# Side-chain replacements in a minibinder against a DUF3299 protein

A methionine on a target loop marks this site, meeting both the start and the tail of a 64-residue, two-helix minibinder. The target is a DUF3299 domain-containing protein from Betaproteobacteria. All structures and binding outcomes here are computed, and none comes from an assay.

Target sequence: MLARALILAFVVTLPVQAQTKFSQPEMLQGTDPSLFKPLTERKDVVSWKLLAQVELVKLKDRYVPQFSDNVATLNKKEVKVQGFMMPLEMGDKQSHFILSAMPQTCAFCMPGGPESMVEVKTKQPVKYTFEPLILSGKLEVLKEDPTGVFYRLTDAVPAK

Starting binder: DQKLKILIDFEVLFIKMYNSMQEQIKKIREKGGEDVEEDIKELRKFFARRMKYFYREFLKVLLQ

Predicted complex (target, then binder):
């Protein structure tokens, strides 16, 4: 009984303290995102800032993504995207993985939601790497994917 | 070593999904309205589908 009570009290107090520390966005607002430069900005690559132009909105009985016109017009177009590979299976080469805006080494970095990830299905297997990838493929902007995916890149290949 | 790395990456993904959900819940509460608790309930269903998908992928790696 005592151990369970201590655990519950600990859990309750931790979120409040963590929220207070992470609720100071002023430390992040004054920082240009390019100062950390995990990704090189390129005009020919769809930016994560553009892909962030989406909100979850409630339709009658469920939440769905609502994309800006700028994002919606990318649907079914050949684009380049860039990010960090998160493999979904073991092996030296990957045909199905997540490409994310932020490295998986930062669990609390924002953005961390579905807008900051692209599900990738490659044309040919791609070597695992810790380095940022640039991929070219057909972008799907998914209004009602049953697994909650916003963006999928199909027939993807490494690009320069 | 690769197995452990991938499992840690899944753990990070689950943390990010949870934090993303909590941020959305906060927005719903701040907006207010007559259906706040119903809205939160439906939002949790969205994230539950997403978590279920990645949890199945996580198990495939864990059980190898």
């Amino acid at each position: 009984m005592l151990a369970r009570a201590l655990i519950l009290a600990f859990v309750v107090t931790l979120p409040v303290q963590a929220q207070t520390k992470f609720s100071q966005p002023e430390m992040l607002q004054g920082t240009d995102p390019s100062l950390f430069k995990p990704l090189t900005e390129r005009k020919d690559v769809v930016s994560w800032k553009l892909l962030a132009q989406v909100e979850l909105v409630k339709l009658k009985d469920r939440y769905v993504p609502q994309f800006s016109d700028n994002v919606a017009t990318l649907n079914k177009k050949e684009v380049k995207v860039q990010g960090f590979m998160m493999p979904l299976e073991m092996g030296d080469k990957q045909s199905h993985f997540i490409l994310s805006a932020m490295p998986q080494t930062c669990a609390f970095c924002m953005p961390g939601g579905p807008e900051s990830m692209v599900e990738v299905k490659t044309k040919q297997p791609v070597k695992y790497t810790f380095e940022p990838l640039i991929l070219s493929g057909k972008l799907e902007v998914l209004k009602e994917d049953p697994t909650g995916v916003f963006y999928r890149l199909t027939d993807a290949v490494p690009a320069k | 070593d690769q197995k452990l790395k991938i499992l840690i990456d899944f753990e990070v993904l689950f943390i990010k999904m949870y934090n993303s959900m909590q941020e959305q819940i906060k927005k719903i509460r701040e907006k207010g309205g007559e259906d706040v608790e119903e809205d939160i309930k439906e939002l949790r269903k969205f994230f539950a589908r997403r978590m279920k998908y990645f949890y199945r992928e996580f198990l495939k790696v864990l059980l190898q």

Each mutant is made from the current lead, initially the starting binder. Every replaced residue belongs to the binder.

## Lysine 3 to tyrosine

Lys3, early in helix 1, rests against target Met90. Should the binder carry tyrosine here, its predicted affinity holds steady. Tyr3 keeps the Met90 contact and adds a hydrogen bond to target Arg4, apparently for little net return. The starting binder remains the current lead.

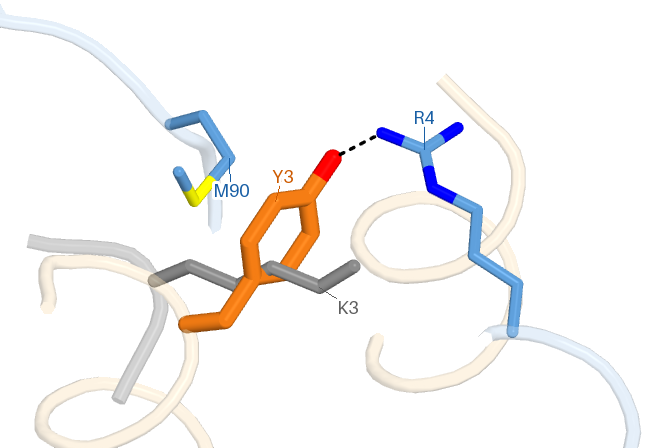
Lysine 3 to tyrosine beside target Arg4 and Met90, with the old side chain gray, the new one orange and target residues blue. These views use one predicted model apiece and draw its polar contacts as dashes; the discussion ignores those that don't recur across predictions.

## Arginine 49 to methionine, valine 61 to tryptophan

In helix 2, Arg49 grazes target Tyr63, Pro146 and Thr147, while Val61 lies against target Met90. This mutant is predicted to bind far worse than the current lead and is dropped.

Met49 settles on Pro146 and Thr147, and Trp61 covers target Glu89 and Met90. However, binder Gln2 and Ile6 lose their packing against Met90, and binder Phe54 leaves target Leu88. The bulky indole may disturb the fit around this loop, though the two replacements cannot be judged separately.

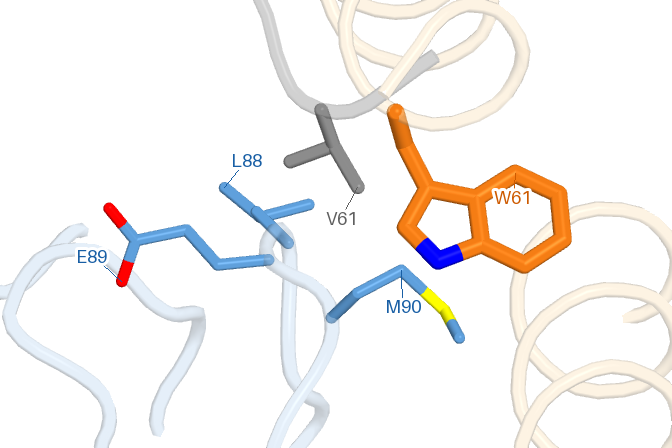
Valine 61 to tryptophan with target Leu88, Glu89 and Met90.

## Phenylalanine 10 to methionine, asparagine 19 to valine

In helix 1, Phe10 sits on target Met86 and Leu88, and Asn19 brushes target Phe108. In this mutant, the modelled association is much weaker than in the current lead, which stays.

Met10 only skims Met86, and Val19 makes no lasting contact. A flexible chain probably covers this hydrophobic patch less well than a broad ring, but Val19, a poor helix former, may share the cost.

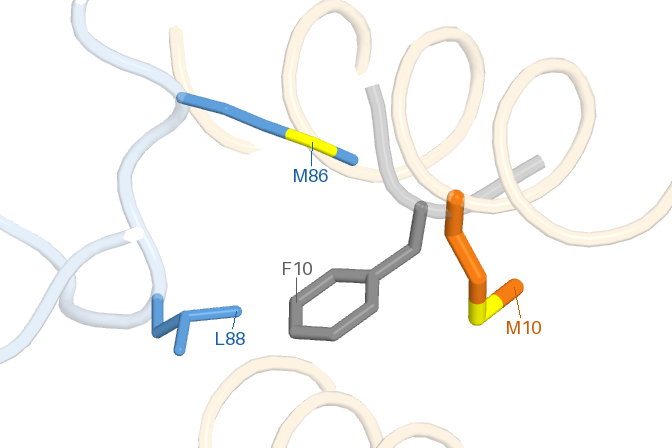
Phenylalanine 10 to methionine with target Met86 and Leu88.

## Valine 61 to leucine

Val61, which touches target Met90, now changes alone. Predicted affinity: a decline from the current lead, so valine stays.

Leu61 reaches target Leu88 and Glu89 as well as Met90, while binder Phe54 again loses Leu88. As with tryptophan, a larger side chain seems to win its contacts at the expense of the surrounding fit.

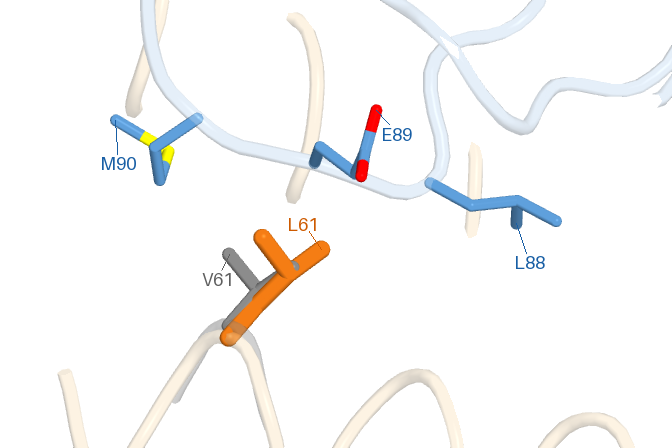
Valine 61 to leucine with target Leu88, Glu89 and Met90.

## Isoleucine 8 to arginine, glutamate 42 to aspartate

Ile8 in helix 1 has no stable target partner, and Glu42 in helix 2 leans on target Tyr63. Should the binder carry both replacements, its computed affinity rises. This mutant becomes the current lead.

Asp42 keeps Tyr63, touches target Asp61 and forms a salt bridge with target Lys58, already a partner of binder Asp39. Binder Lys5 also gains a hydrogen bond to target Tyr128. The shorter acid plausibly places its charge better. Arg8 stays off the target, but an indirect contribution cannot be excluded.

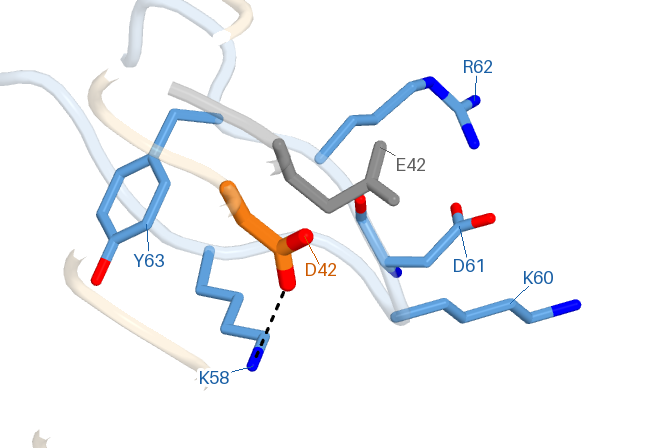
Glutamate 42 to aspartate with target Lys58, Asp61 and Tyr63.

## Lysine 5 to asparagine, aspartate 42 to glycine

Lys5 in helix 1 hydrogen bonds to target Tyr128 and lies along target Phe130. Asp42 engages target Lys58, Asp61 and Tyr63. This pair is predicted to bind worse than the current lead and is not kept.

Asn5 hardly reaches either ring, and Gly42 retains only a faint contact with Tyr63. The missing salt bridge is a likely cost, although glycine's flexibility in a helix and the shorter residue at position 5 could also matter.

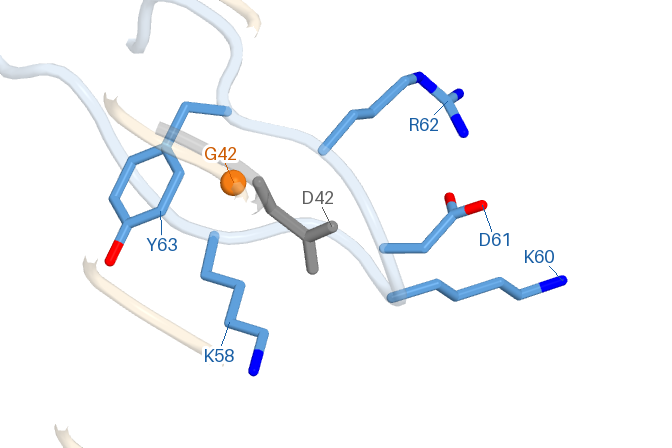
Aspartate 42 to glycine with target Lys58, Asp61 and Tyr63.

## Aspartate 9 to tyrosine

Asp9 in helix 1 contacts target Met86 and Gln104, with a backbone hydrogen bond to the latter. In the tyrosine mutant, modelled binding is weaker than in the current lead, so aspartate stays.

Tyr9 adds packing against target Pro87 and a hydrogen bond to target Tyr128. Binder Lys5 loses its own bond to Tyr128, and the bonds from binder positions 9 and 16 to Gln104 disappear. The ring may be too bulky to fit without unsettling its neighbours.

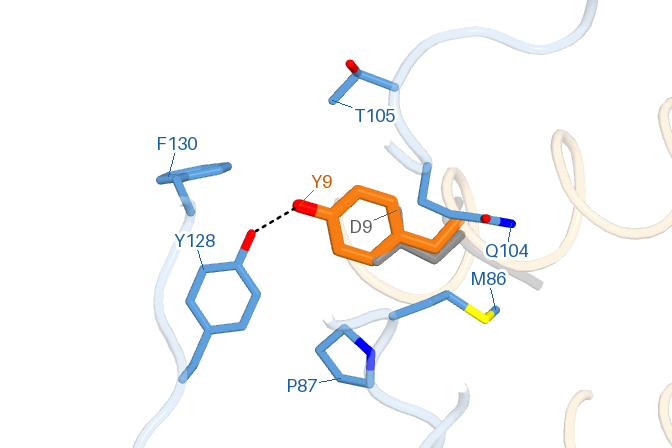
Aspartate 9 to tyrosine with target Met86, Pro87, Gln104 and Tyr128.

## Arginine 50 to proline

Arg50 in helix 2 touches target Pro114 and hydrogen bonds to the backbone of target Gly148. Predicted affinity: an improvement over the current lead. Pro50 is carried forward with Arg8 and Asp42.

Pro50 rests directly on Gly148. Binder Met17 now meets Pro114, binder Phe46 trades Gly148 for target Tyr63 and Pro65, and binder Asp42 lets go of target Asp61. Proline usually strains a helix, but here its compact ring, or a small bend, may let nearby hydrophobic side chains seat better.

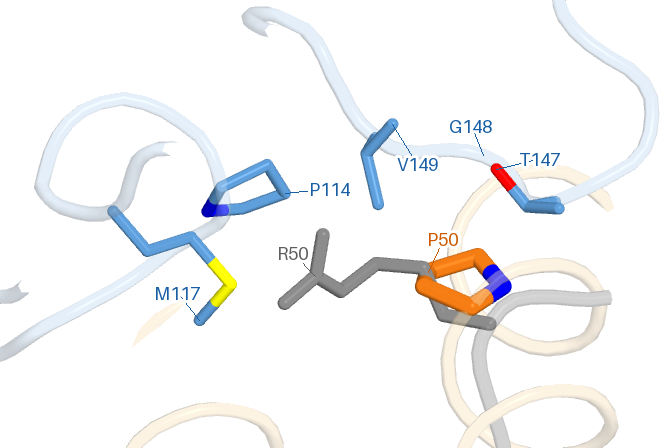
Arginine 50 to proline with target Pro114 and Gly148.

## Lysine 5 to methionine, valine 12 to isoleucine

Lys5 engages target Tyr128 and Phe130, while Val12, further along helix 1, touches target Gln104 and Ala107. Should the binder carry both replacements, its expected affinity stays level, and the current lead stands.

Met5 keeps Phe130 without the Tyr128 hydrogen bond, and Ile12 keeps only Ala107. That bond looks dispensable when a long side chain still reaches Phe130.

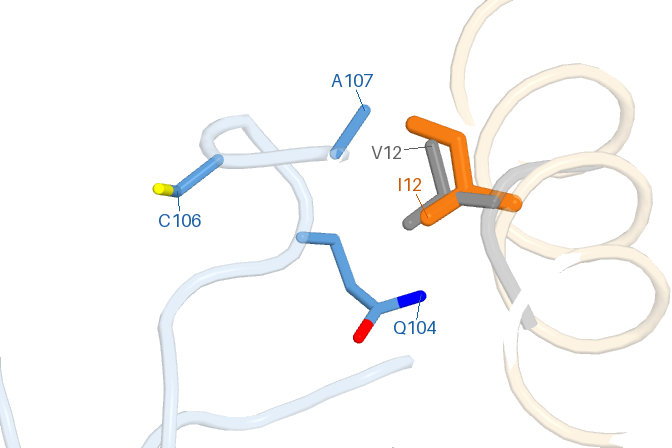
Valine 12 to isoleucine with target Gln104, Cys106 and Ala107.

## Aspartate 9 to glutamine

In the current lead, Asp9 lies against target Met86 and Gln104. The glutamine mutant is predicted to bind about as well and is not adopted.

Gln9 holds both partners, while binder Val12 gains target Thr105 and binder Lys5 loses target Phe130. Position 9 appears to need no negative charge, tolerating a moderate polar side chain better than a ring.

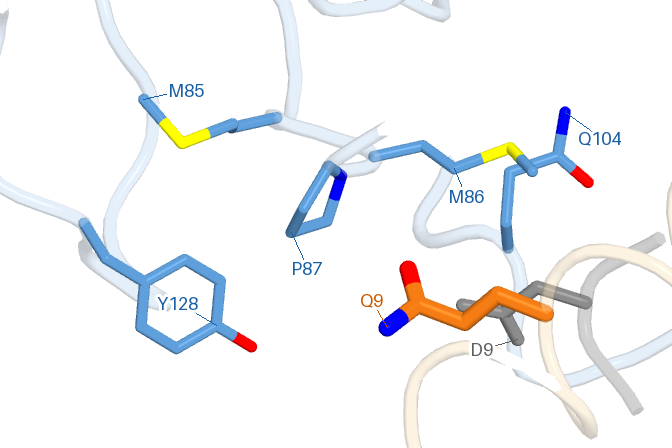
Aspartate 9 to glutamine with target Met86 and Gln104.

## Valine 12 to isoleucine

Val12, between target Gln104 and Ala107, is replaced on its own. In this mutant, computed binding is about as strong as in the current lead. Ile12 keeps both contacts and adds target Thr105, but the extra carbon probably buries too little surface to matter. Valine stays.

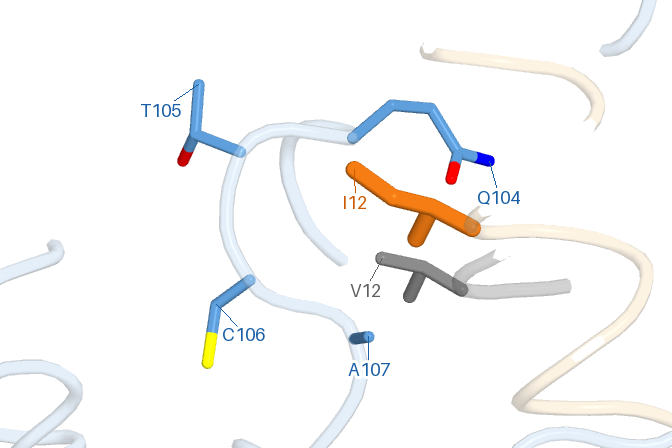
Valine 12 to isoleucine with target Gln104, Thr105 and Ala107.

## Methionine 17 to leucine

Met17 in helix 1 sits against target Pro114. Predicted affinity: no real departure from the current lead. Leu17 makes the same contact, suggesting that either nonpolar side chain suits the proline ring. Methionine is retained.

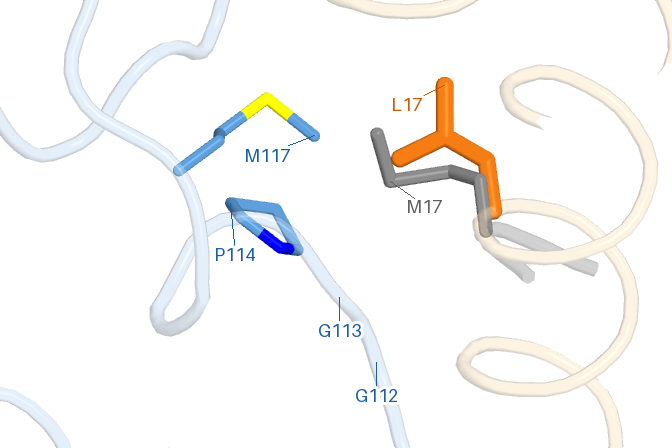
Methionine 17 to leucine with target Pro114 and Met117.

## Aspartate 9 to glutamine, valine 12 to isoleucine

Asp9 touches target Met86 and Gln104, and Val12 touches target Gln104 and Ala107. Should the binder combine these replacements, its modelled affinity holds steady, and neither is kept.

Gln9 preserves its partners, Ile12 exchanges Ala107 for target Thr105, and binder Lys5 leaves target Phe130. The two individually neutral changes show no sign of reinforcing each other.

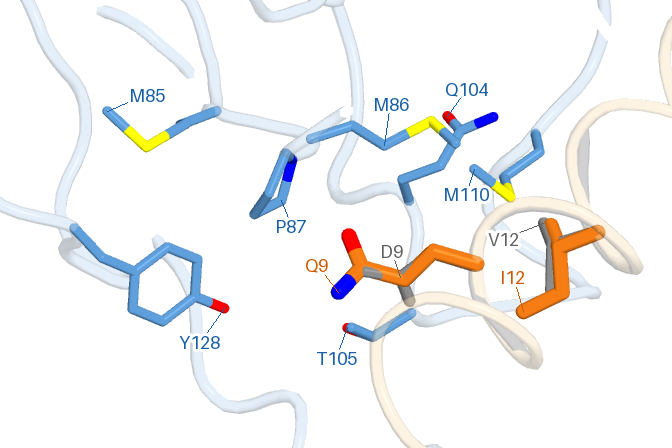
Aspartate 9 to glutamine and valine 12 to isoleucine with target Met86, Gln104 and Thr105.

## Aspartate 9 to glutamine, methionine 17 to leucine

Asp9 meets target Met86 and Gln104, and Met17 meets target Pro114. This combination is predicted to bind much like the current lead, which remains.

Both new residues inherit those contacts. Binder Val12 gains target Thr105, while binder Lys5 and Phe46 lose target Phe130 and Pro65, respectively. These shifts seem to be minor or to cancel.

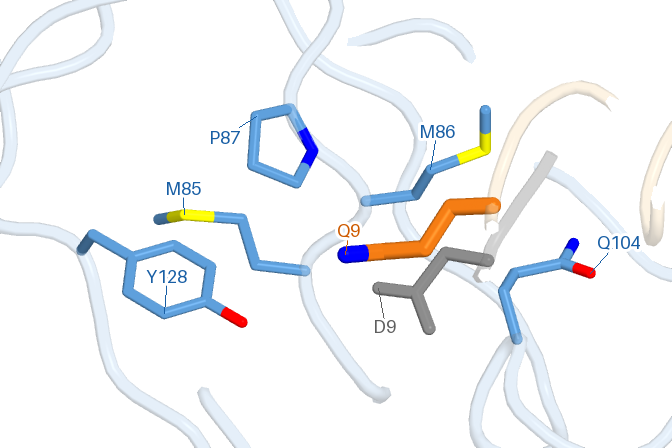
Aspartate 9 to glutamine with target Met86, Pro87 and Gln104.

## Phenylalanine 46 to leucine

Phe46 in helix 2 spans target Leu56, Tyr63, Pro65 and Phe150. In the leucine mutant, predicted binding roughly matches the current lead, and phenylalanine stays.

Leu46 holds only Leu56 and Tyr63, while binder Asp42 gains target Arg62 and binder Phe47 gains target Pro114. An aromatic ring seems optional here, perhaps because the neighbours compensate.

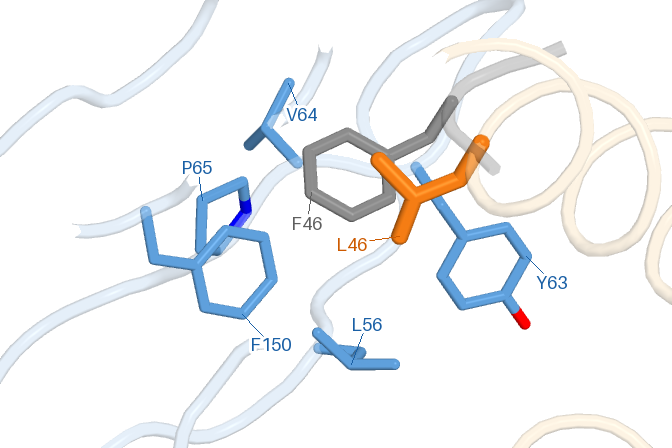
Phenylalanine 46 to leucine with target Leu56, Tyr63, Pro65 and Phe150.

## Leucine 4 to glutamate

Leu4 in helix 1 makes no persistent contact with the target. Computed affinity: essentially unchanged from the current lead. Glu4 finds no partner either, which probably explains why the added charge matters so little. It is not carried forward.

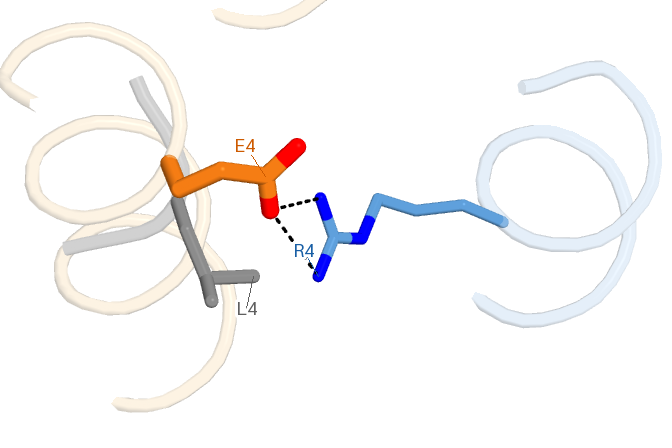
Leucine 4 to glutamate with target Arg4.

## Aspartate 42 to asparagine, tyrosine 53 to glutamine

Asp42 pairs with target Lys58 and touches target Tyr63. Tyr53, also in helix 2, hydrogen bonds to target His96 and Glu119 and lies against target Thr147 and Val149. This mutant is predicted to bind far worse than the current lead and is dropped.

Asn42 keeps only Tyr63, Gln53 keeps only Thr147, and the binder shifts on the target. Losing the salt bridge and the tyrosine's hydrogen bonds together likely loosens helix 2, though the share of each is unresolved.

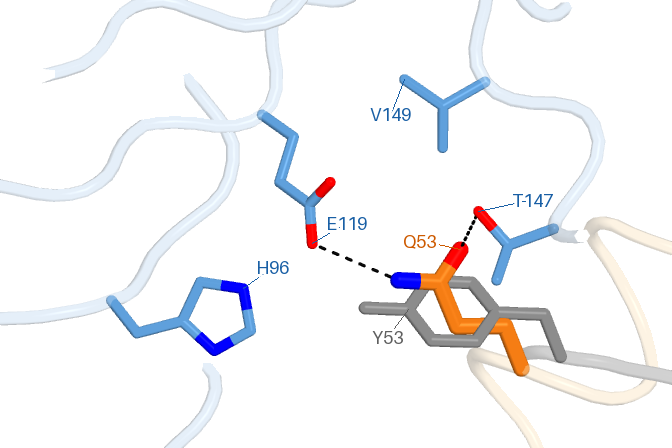
Tyrosine 53 to glutamine with target His96, Glu119, Thr147 and Val149.

## Phenylalanine 54 to methionine, arginine 56 to lysine

In helix 2, Phe54 nestles among target Ile98, Met117 and Val149, while Arg56 has no regular target contact. In this mutant, modelled binding is about as strong as in the current lead, which is retained.

Met54 touches only Ile98, and Lys56 stays clear of the target. The contacts do not explain why the reduced packing costs so little.

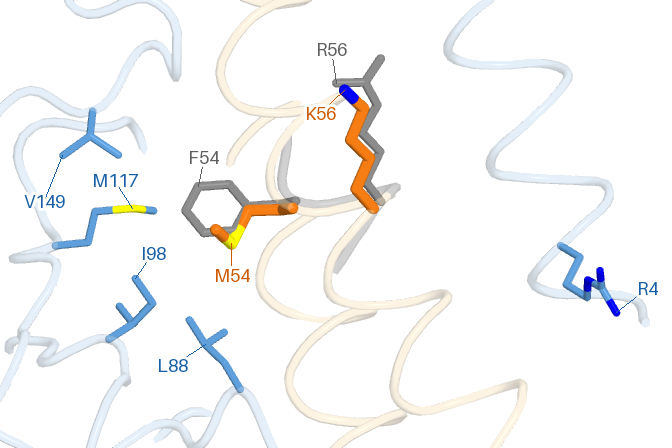
Phenylalanine 54 to methionine and arginine 56 to lysine with target Ile98, Met117 and Val149.

## The resulting binder and what the target favors

The best design carries isoleucine 8 to arginine, glutamate 42 to aspartate and arginine 50 to proline. It is predicted to bind far better than the starting binder, and its interface is modelled with confidence.

Final binder: DQKLKILRDFEVLFIKMYNSMQEQIKKIREKGGEDVEEDIKDLRKFFARPMKYFYREFLKVLLQ

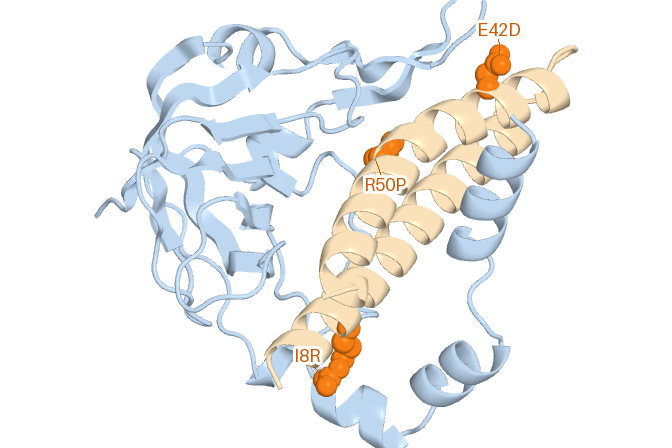
The final complex, with the target pale blue, the binder pale orange and the side chains that differ from the start as orange spheres.

On binder helix 2, the predictions favor aspartate at 42 facing target Lys58, proline at 50 against target Gly148, and tyrosine at 53 reaching target His96 and Glu119. On helix 1, they favor keeping phenylalanine at 10 over target Met86 and Leu88. Only the proline is supported by a lone replacement, and the others are inferred from paired changes.

The models allow more freedom at binder positions 12, 17, 46 and 54, where each hydrophobic alternative tried is tolerated. Position 9 accepts aspartate or glutamine, and position 5 appears to suit a long side chain.

The predictions argue against enlarging binder Val61 beside the target's Met90 loop, placing tyrosine at binder position 9, or removing the charge at 42. At positions 9 and 61, the larger side chain touches more of the target yet predicted binding falls, so a new contact is best weighed against what its neighbours give up.